Student: The target is a HIT domain-containing protein from a gammaproteobacterium: MEFQLDSRLKDDTFFIGDLPLSKVLLMNIANFPWIILVPRINDVSEIFDLNIEHQQKYFEECNFLLKGMSELYLSNKMNIATLGNIVPQLHTHIIVRFTHDDAWPSPVWSHSENNQYNPEEAKLQIDKIGKLLDHYV

The starting design is a 78-residue minibinder: SREEDEEEFARLAALSKAISALIRRVRRRLKARKKSGRSDPEEDERDEALLAELFALKRAIHARLVELDQRKREYERQ

Computed backbone of the complex, before any changes:
């Protein structure tokens, strides 16, 4: 059966590209450079639902994105979180943080005054991060 | 100088937050008109143009803030 991305994740994001295991999405919140990694495996809600080989690959992809996004945006910190209280399909947030960002030092979920991207700004971020994905080995 | 960079950083960070608030307000009024069926093509076009300008300005300010932060990190390494 073909992989199905949860409609709520699809509706809240823009597609950036694929890594060997996962889809990479841009969260439609312009306040932070914020991506979501989703392993292309149906019926997985928790990291422990992945077999060991997939857990290792998922971690490798998360770590690649953490380092790549940090270098791309010249972050002060990176945040990583897997929550799933609303959307149970396994997905991991990877968020670039700056000391001047709208939520610092709190998690981004504490900030309620978010802005969606306009199309041109979204395209700039998608193109920039998409080029980063091309360097995955 | 370091002091000049710090003052510029503070002013630009404050400006960036103000622009974020304005983007949110313009977006909300545009959505409200479209949802209510009271769309006005001229007003909608002006708001879309304003949003594009605000995002471009915020991008420019962010680039400068990152540059100033990089200089700060260089000062602290020495």
């Amino acid at each position: 059966m073909e992989f199905q991305l949860d409609s709520r994740l699809k509706d809240d994001t823009f597609f950036i590209g694929d890594l060997p295991l996962s889809k990479v999405l841009l969260m439609n919140i312009a306040n932070f450079p914020w991506i979501i990694l989703v392993p292309r495996i149906n019926d997985v809600s928790e990291i422990f639902d992945l077999n060991i080989e997939h857990q290792q690959k998922y971690f490798e992809e998360c770590n690649f994105l953490l380092k790549g996004m940090s270098e791309l945006y010249l972050s002060n910190k990176m945040n990583i979180a897997t929550l799933g209280n609303i959307v149970p399909q396994l997905h991991t947030h990877i968020i670039v943080r700056f000391t001047h960002d709208d939520a610092w030092p709190s998690p981004v979920w504490s900030h309620s005054e978010n802005n969606q991207y306009n199309p041109e700004e979204a395209k700039l971020q998608i193109d920039k991060i998409g080029k980063l994905l091309d360097h995955y080995v | 100088s370091r002091e000049e960079d710090e003052e510029e950083f503070a002013r630009l960070a404050a400006l960036s937050k103000a622009i974020s608030a304005l983007i949110r307000r313009v977006r909300r009024r545009l959505k409200a008109r479209k949802k209510s069926g009271r769309s006005d093509p001229e007003e909608d076009e002006r708001d879309e143009a304003l949003l594009a300008e605000l995002f471009a300005l915020k991008r420019a300010i962010h680039a400068r803030l990152v540059e100033l932060d990089q200089r700060k990190r260089e000062y602290e390494r020495q």

How does it sit?

Tutor: It binds through two helices in the model. All structures and binding effects here are computed, and none has been tested experimentally.

On the first helix, Phe9 rests against target His100, while Ser20, Ile23, Arg24 and Arg27 meet the target loop from Glu113 to Gln116. On the second, Phe55 lies against target Ala30, Tyr117, Asn118 and Glu121, and Arg59 forms a salt bridge with that glutamate. His62 and Leu65 cover target Phe98 and His100. Val66, Asp69, Gln70 and Arg73 engage target Leu74 through Asn76.

Student: With tryptophan in place of Phe55 and arginine in place of Ala60, does the binder hold the target more or less avidly?

Tutor: More avidly, it is predicted, so this mutant becomes the parent sequence. The pose shifts. Trp55 keeps target Ala30, trades Tyr117 and Asn118 for Asn31 and Asn115, and hydrogen-bonds to Glu121, which phenylalanine's ring cannot do. Binder Lys58 gains a salt bridge to target Asp102. Position 60 makes no lasting contact either way, though neither change is tested alone.

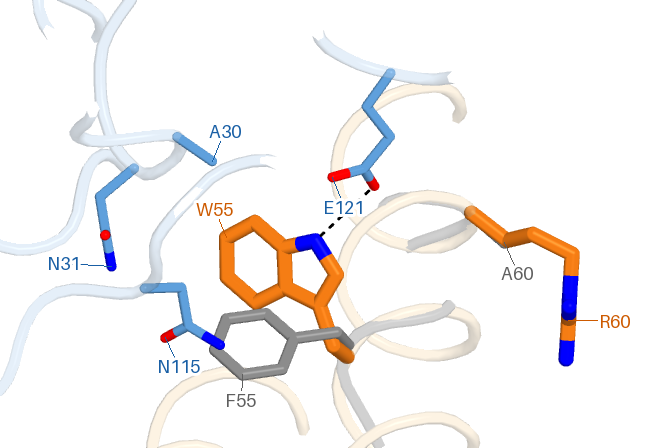
Tryptophan in place of Phe55 and arginine in place of Ala60, with the old binder laid onto the new pose; old side chains are gray, new ones orange, and target Ala30, Asn31, Asn115 and Glu121 blue. Each close-up shows one of several predicted models, with close polar atoms joined by dashes; the description keeps to bonds found in a majority of the models.

Student: Do tyrosine in place of Arg24, alanine in place of Val26 and valine in place of Ile61 give the target a stronger partner?

Tutor: Yes, a stronger one in the model, and all three carry forward. Tyr24 lies against target Glu113, as arginine did, and adds a backbone hydrogen bond to Asn115. As the pose shifts, binder Ser20 and Ile23 also engage that asparagine. Positions 26 and 61 stay off the target, but credit cannot be divided.

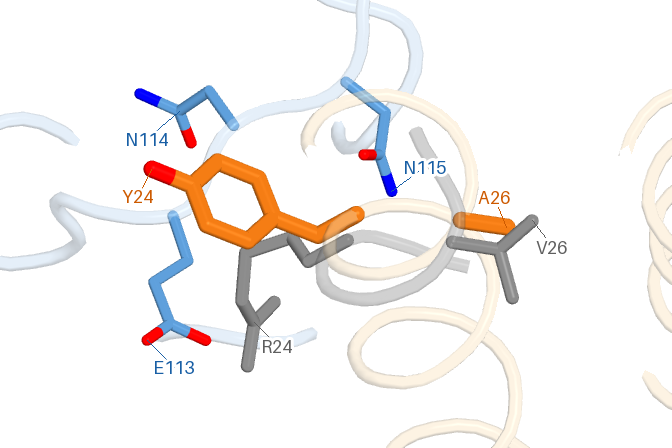
Tyrosine in place of Arg24 and alanine in place of Val26, the old binder laid onto the new pose, beside target Glu113, Asn114 and Asn115.

Student: Does the mutant with tyrosine in place of Ala13, isoleucine in place of Tyr24 and isoleucine in place of Gln70 outperform the parent sequence?

Tutor: No, it is predicted to underperform badly, with no reliable pose. Tyr24's ring against target Glu113 is gone, as is Gln70 beside target Leu74. Ala13 only grazed target His100, where a large ring might not fit. Any of these could matter.

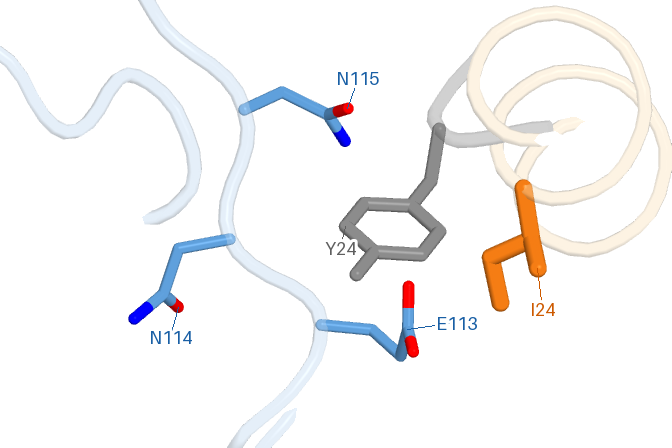
Isoleucine in place of Tyr24, beside target Glu113, Asn114 and Asn115.

Student: Is binding more or less avid with asparagine in place of Arg27?

Tutor: More avid, by prediction, and this becomes the parent sequence. Arg27 by now only brushes target Gln116, and asparagine holds no contact, so the contacts do not explain the gain.

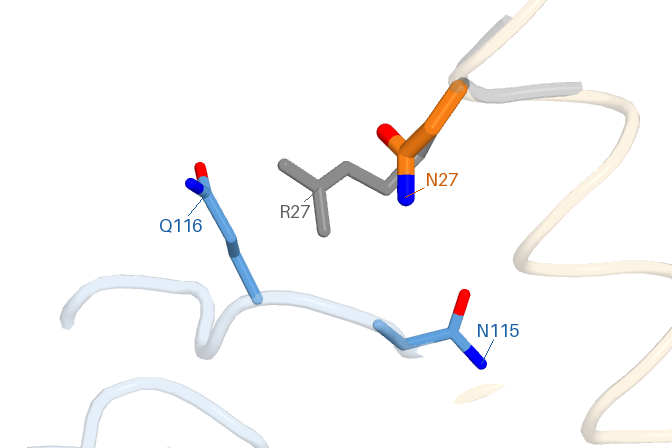
Asparagine in place of Arg27, near target Asn115 and Gln116.

Student: Do glutamate in place of Ala32, arginine in place of Lys58 and methionine in place of His62 make a stronger partner?

Tutor: Yes, a stronger one is expected, and all three are kept. Lys58 had been left skimming target Asp102, whereas Arg58 hydrogen-bonds to the backbone of target Ala30. His62 lay on target Phe98, and the flexible, nonpolar Met62 settles on His100 instead. Position 32, on the first helix, stays clear of the target. Both new contacts may contribute.

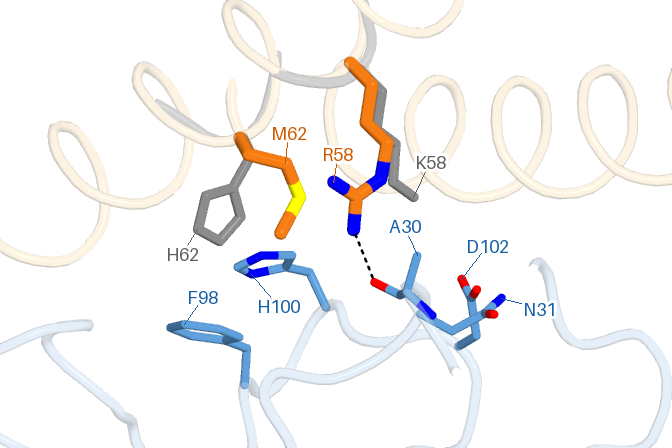
Methionine in place of His62 and arginine in place of Lys58, with target Ala30, Asn31, Phe98, His100 and Asp102.

Student: Does leucine in place of Val66 outperform the parent sequence?

Tutor: No, they are predicted to perform alike, so valine stays. Both hydrophobic side chains rest on target Leu74, and the extra carbon apparently adds little.

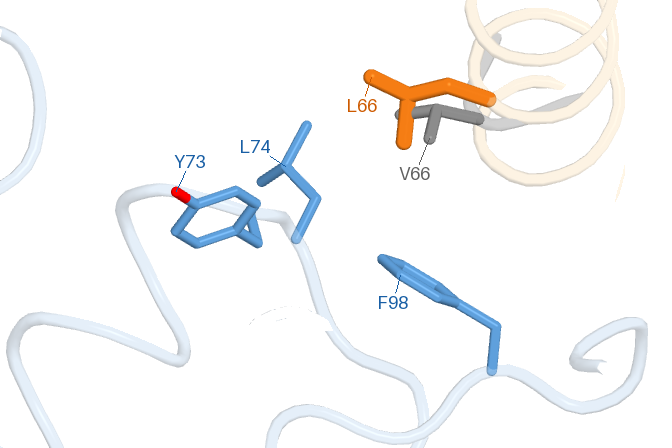
Leucine in place of Val66, with target Tyr73, Leu74 and Phe98.

Student: With methionine in place of Ala13, histidine in place of Arg59 and methionine in place of Asp69, is binding more or less avid?

Tutor: Less avid, the model suggests. Met13 reaches target His100, and Met69 trades a hydrogen bond to target Asn76 for packing on Leu74 and Phe98. But binder Met62, Leu65 and Val66 lose their packing, and the shorter His59 gives up the salt bridge to target Glu121. The losses seem to outweigh the gains.

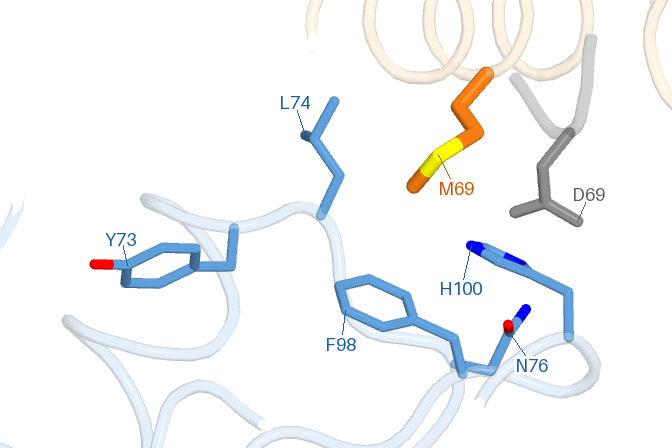
Methionine in place of Asp69, with target Tyr73, Leu74, Asn76, Phe98 and His100.

Student: Does asparagine in place of Met62 give the target a stronger partner?

Tutor: No, a much weaker one, as computed. The pose moves, and position 62 leaves target His100 to graze Ile16 and Ile126. A short polar amide probably cannot supply the packing that methionine, or histidine before it, provided.

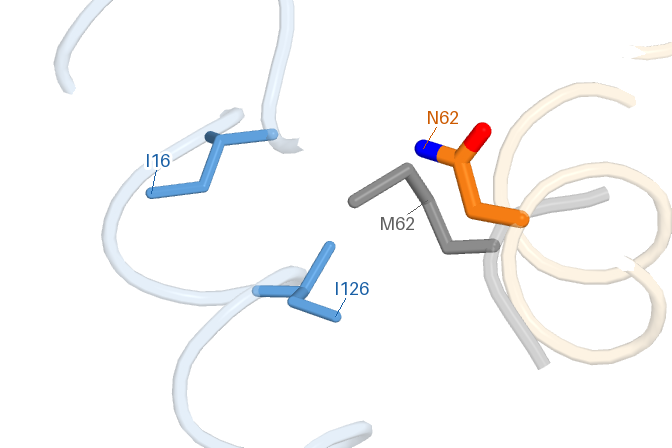
Asparagine in place of Met62, the old binder laid onto the new pose, with target Ile16 and Ile126.

Student: Do leucine in place of Lys31, phenylalanine in place of Arg58 and proline in place of Arg59 outperform the parent sequence?

Tutor: No, the prediction is far poorer, without a dependable pose. Lys31 held no contact, but the arginines supplied the hydrogen bond to target Ala30 and the salt bridge to Glu121. Neither replacement can do that, and proline may also distort the second helix.

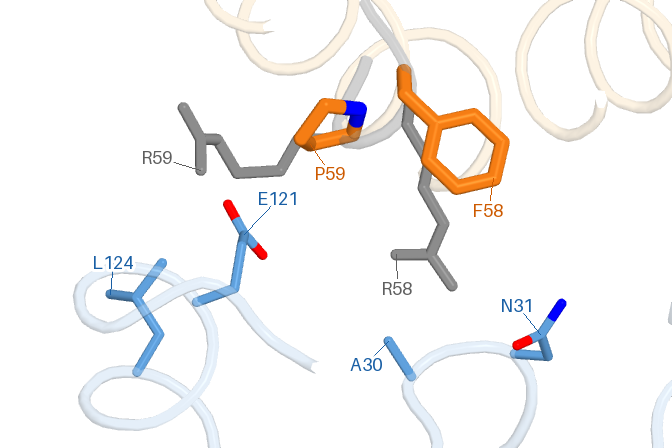
Proline in place of Arg59 and phenylalanine in place of Arg58, laid onto the earlier pose, with target Ala30, Asn31, Glu121 and Leu124.

Student: Is binding more or less avid with tryptophan in place of Tyr24, leucine in place of Lys31 and arginine in place of Trp55?

Tutor: Much less avid in the model, which finds no convincing placement. Arginine lacks the broad ring that covered target Ala30, Asn118 and Glu121, and tryptophan may be too bulky beside target Glu113. The leucine's role is unresolved.

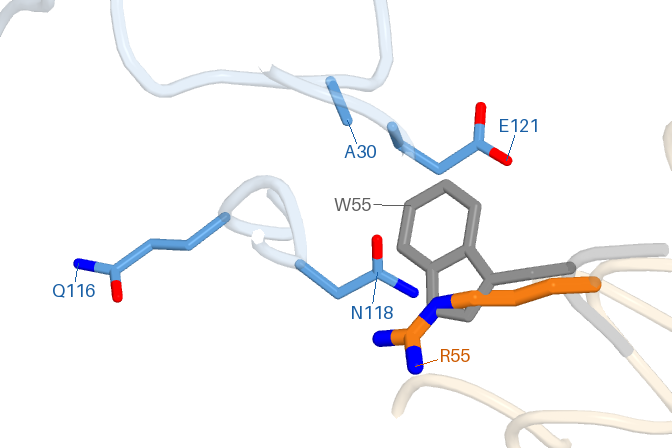
Arginine in place of Trp55, laid onto the earlier pose, with target Ala30, Gln116, Asn118 and Glu121.

Student: Do lysine in place of Ser20, threonine in place of Trp55 and methionine in place of Arg58 make a stronger partner?

Tutor: No, a far weaker one is predicted, and its pose is uncertain. Little Ser20 hydrogen-bonded to target Asp102 and Asn115, where lysine may be crowded. Threonine offers much less surface than tryptophan, and methionine's side chain cannot donate a hydrogen bond to target Ala30.

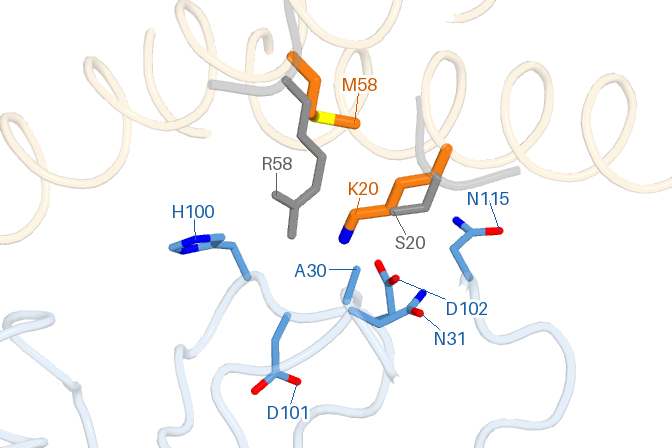
Lysine in place of Ser20 and methionine in place of Arg58, laid onto the earlier pose, with target Ala30, Asn31, His100, Asp101, Asp102 and Asn115.

Student: Do serine in place of Ala13, arginine in place of Tyr24 and alanine in place of Arg58 outperform the parent sequence?

Tutor: No, they are expected to underperform severely, with no trustworthy pose. Ala13 contributed little contact, but the ring on target Glu113 and the bond to target Ala30 both disappear. Arg24 allowed a pose earlier, so it may not be solely responsible.

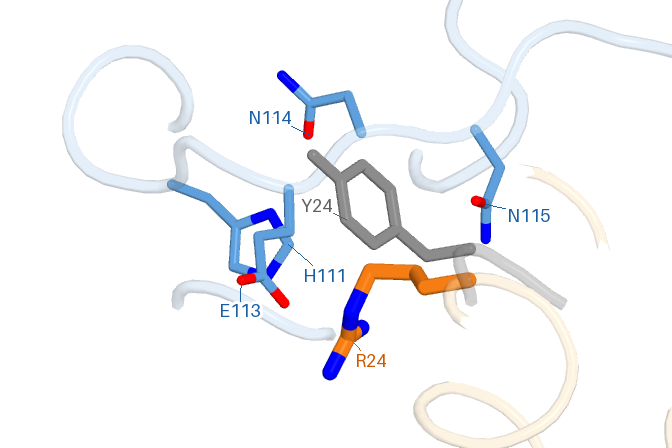
Arginine in place of Tyr24, laid onto the earlier pose, with target His111, Glu113, Asn114 and Asn115.

Student: With phenylalanine in place of Tyr24, phenylalanine in place of Trp55 and histidine in place of Met62, is binding more or less avid?

Tutor: Far less avid, by prediction. Yet Phe24 and Phe55 keep their predecessors' contacts, and His62 lies on target Phe98 and hydrogen-bonds to His100. The contacts leave the drop unexplained, though two changes undo parts of earlier gains.

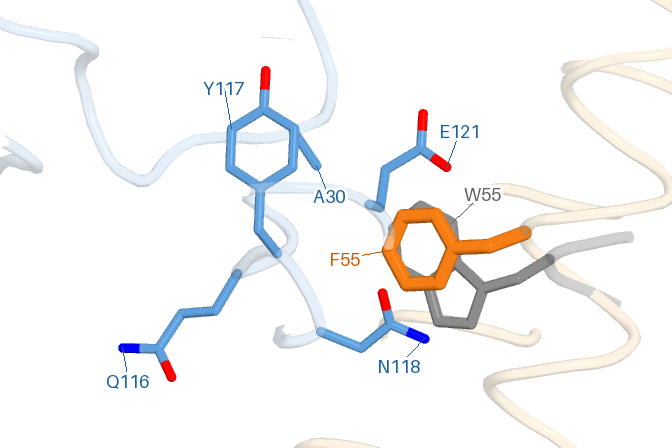
Phenylalanine in place of Trp55, with target Ala30, Gln116, Tyr117, Asn118 and Glu121.

Student: Do tyrosine in place of Ile23 and histidine in place of Arg59 give a stronger partner?

Tutor: No, a much weaker one in the model. Tyr23 still meets target Asn115. His59 hydrogen-bonds to target Glu121, but histidine is mostly uncharged and the salt bridge is lost. Both His59 mutants decline, which suggests that charge matters, though neither isolates it.

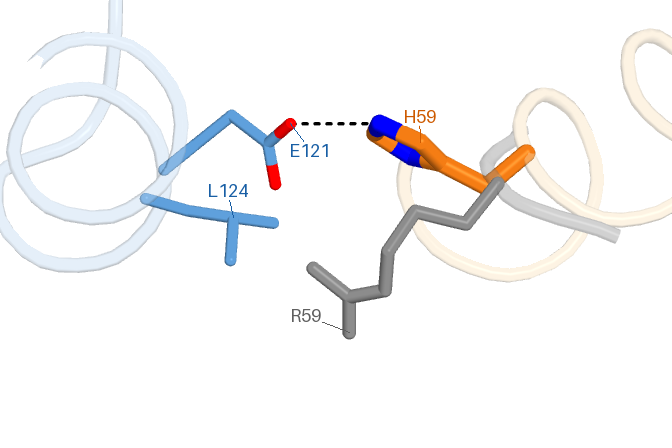
Histidine in place of Arg59, with target Glu121 and Leu124.

Student: Does arginine in place of Lys17, on the first helix, outperform the parent sequence?

Tutor: No, it is computed to fall far behind. Lysine lightly touches target His100, Asp101 and Asp102, and arginine still brushes His100 and Asp102 with the same charge. So small a difference in contacts does not account for the result.

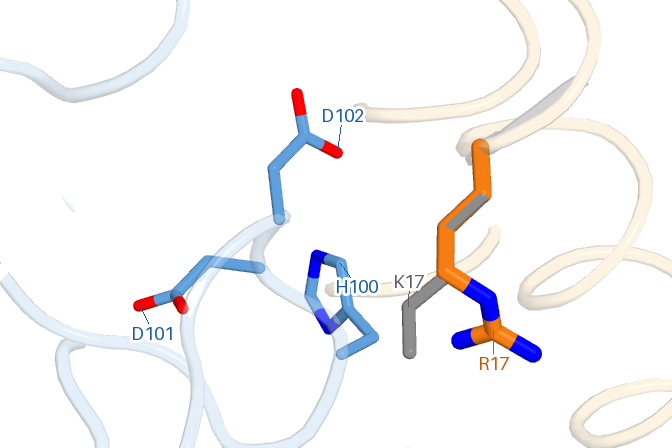
Arginine in place of Lys17, with target His100, Asp101 and Asp102.

Student: Is binding more or less avid with histidine in place of Lys17?

Tutor: Much less avid, it is predicted, and no firm pose emerges. Losing positive charge near the two target aspartates could hurt, but arginine keeps it and also fares poorly. Lysine's slender shape may matter too.

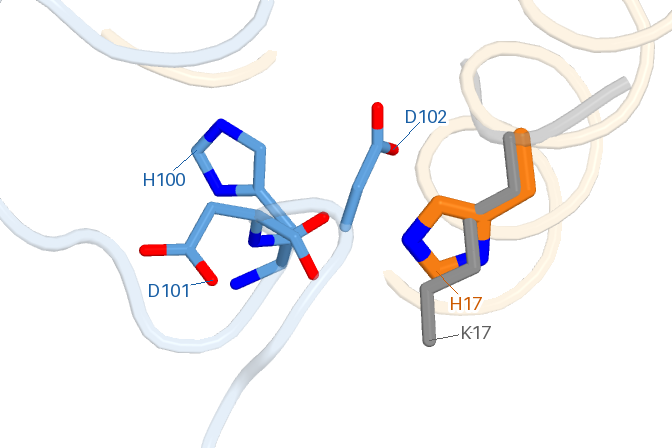
Histidine in place of Lys17, laid onto the earlier pose, with target His100, Asp101 and Asp102.

Student: Which design is best overall?

Tutor: The parent sequence carrying Tyr24, Ala26, Asn27, Glu32, Trp55, Arg58, Arg60, Val61 and Met62. It has a confidently modeled interface and is predicted to bind far better than the start: SREEDEEEFARLAALSKAISALIYRANRRLKERKKSGRSDPEEDERDEALLAELWALRRRVMARLVELDQRKREYERQ

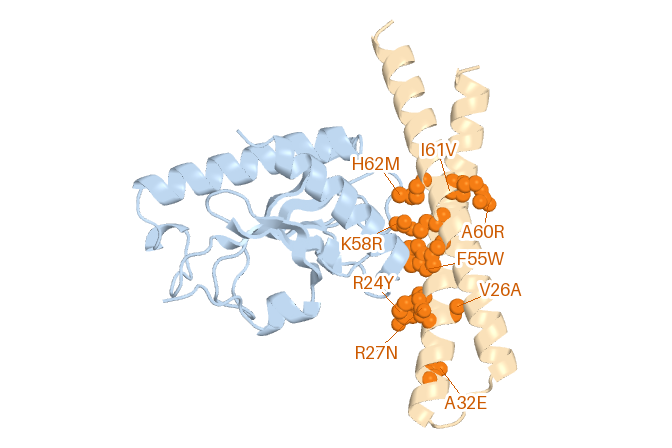
The whole final complex, target pale blue and binder pale orange, with side chains that differ from the start as orange spheres.

Student: What does this target want from a binder?

Tutor: On the second helix, the predictions favor a broad tryptophan at 55 over target Ala30, Asn118 and Glu121, arginine at 58 for the Ala30 backbone, and arginine at 59 for Glu121's charge. They favor nonpolar Met62 and Leu65 on target His100, and either valine or leucine at 66 on Leu74. Asp69, Gln70 and Arg73 complete the contacts along target Leu74 through Asn76.

On the first helix, they favor Phe9 on target His100, lysine at 17, and small, polar Ser20 with Ile23 and Tyr24 against the loop bearing target Glu113 and Asn115. Asparagine beats arginine at 27.

The clearest things to avoid are asparagine at 62 and arginine or histidine at 17, each sharply unfavorable alone in the model. Replacing Tyr24, Trp55, Arg58 or Arg59 also looks risky, although that evidence comes only from combined changes.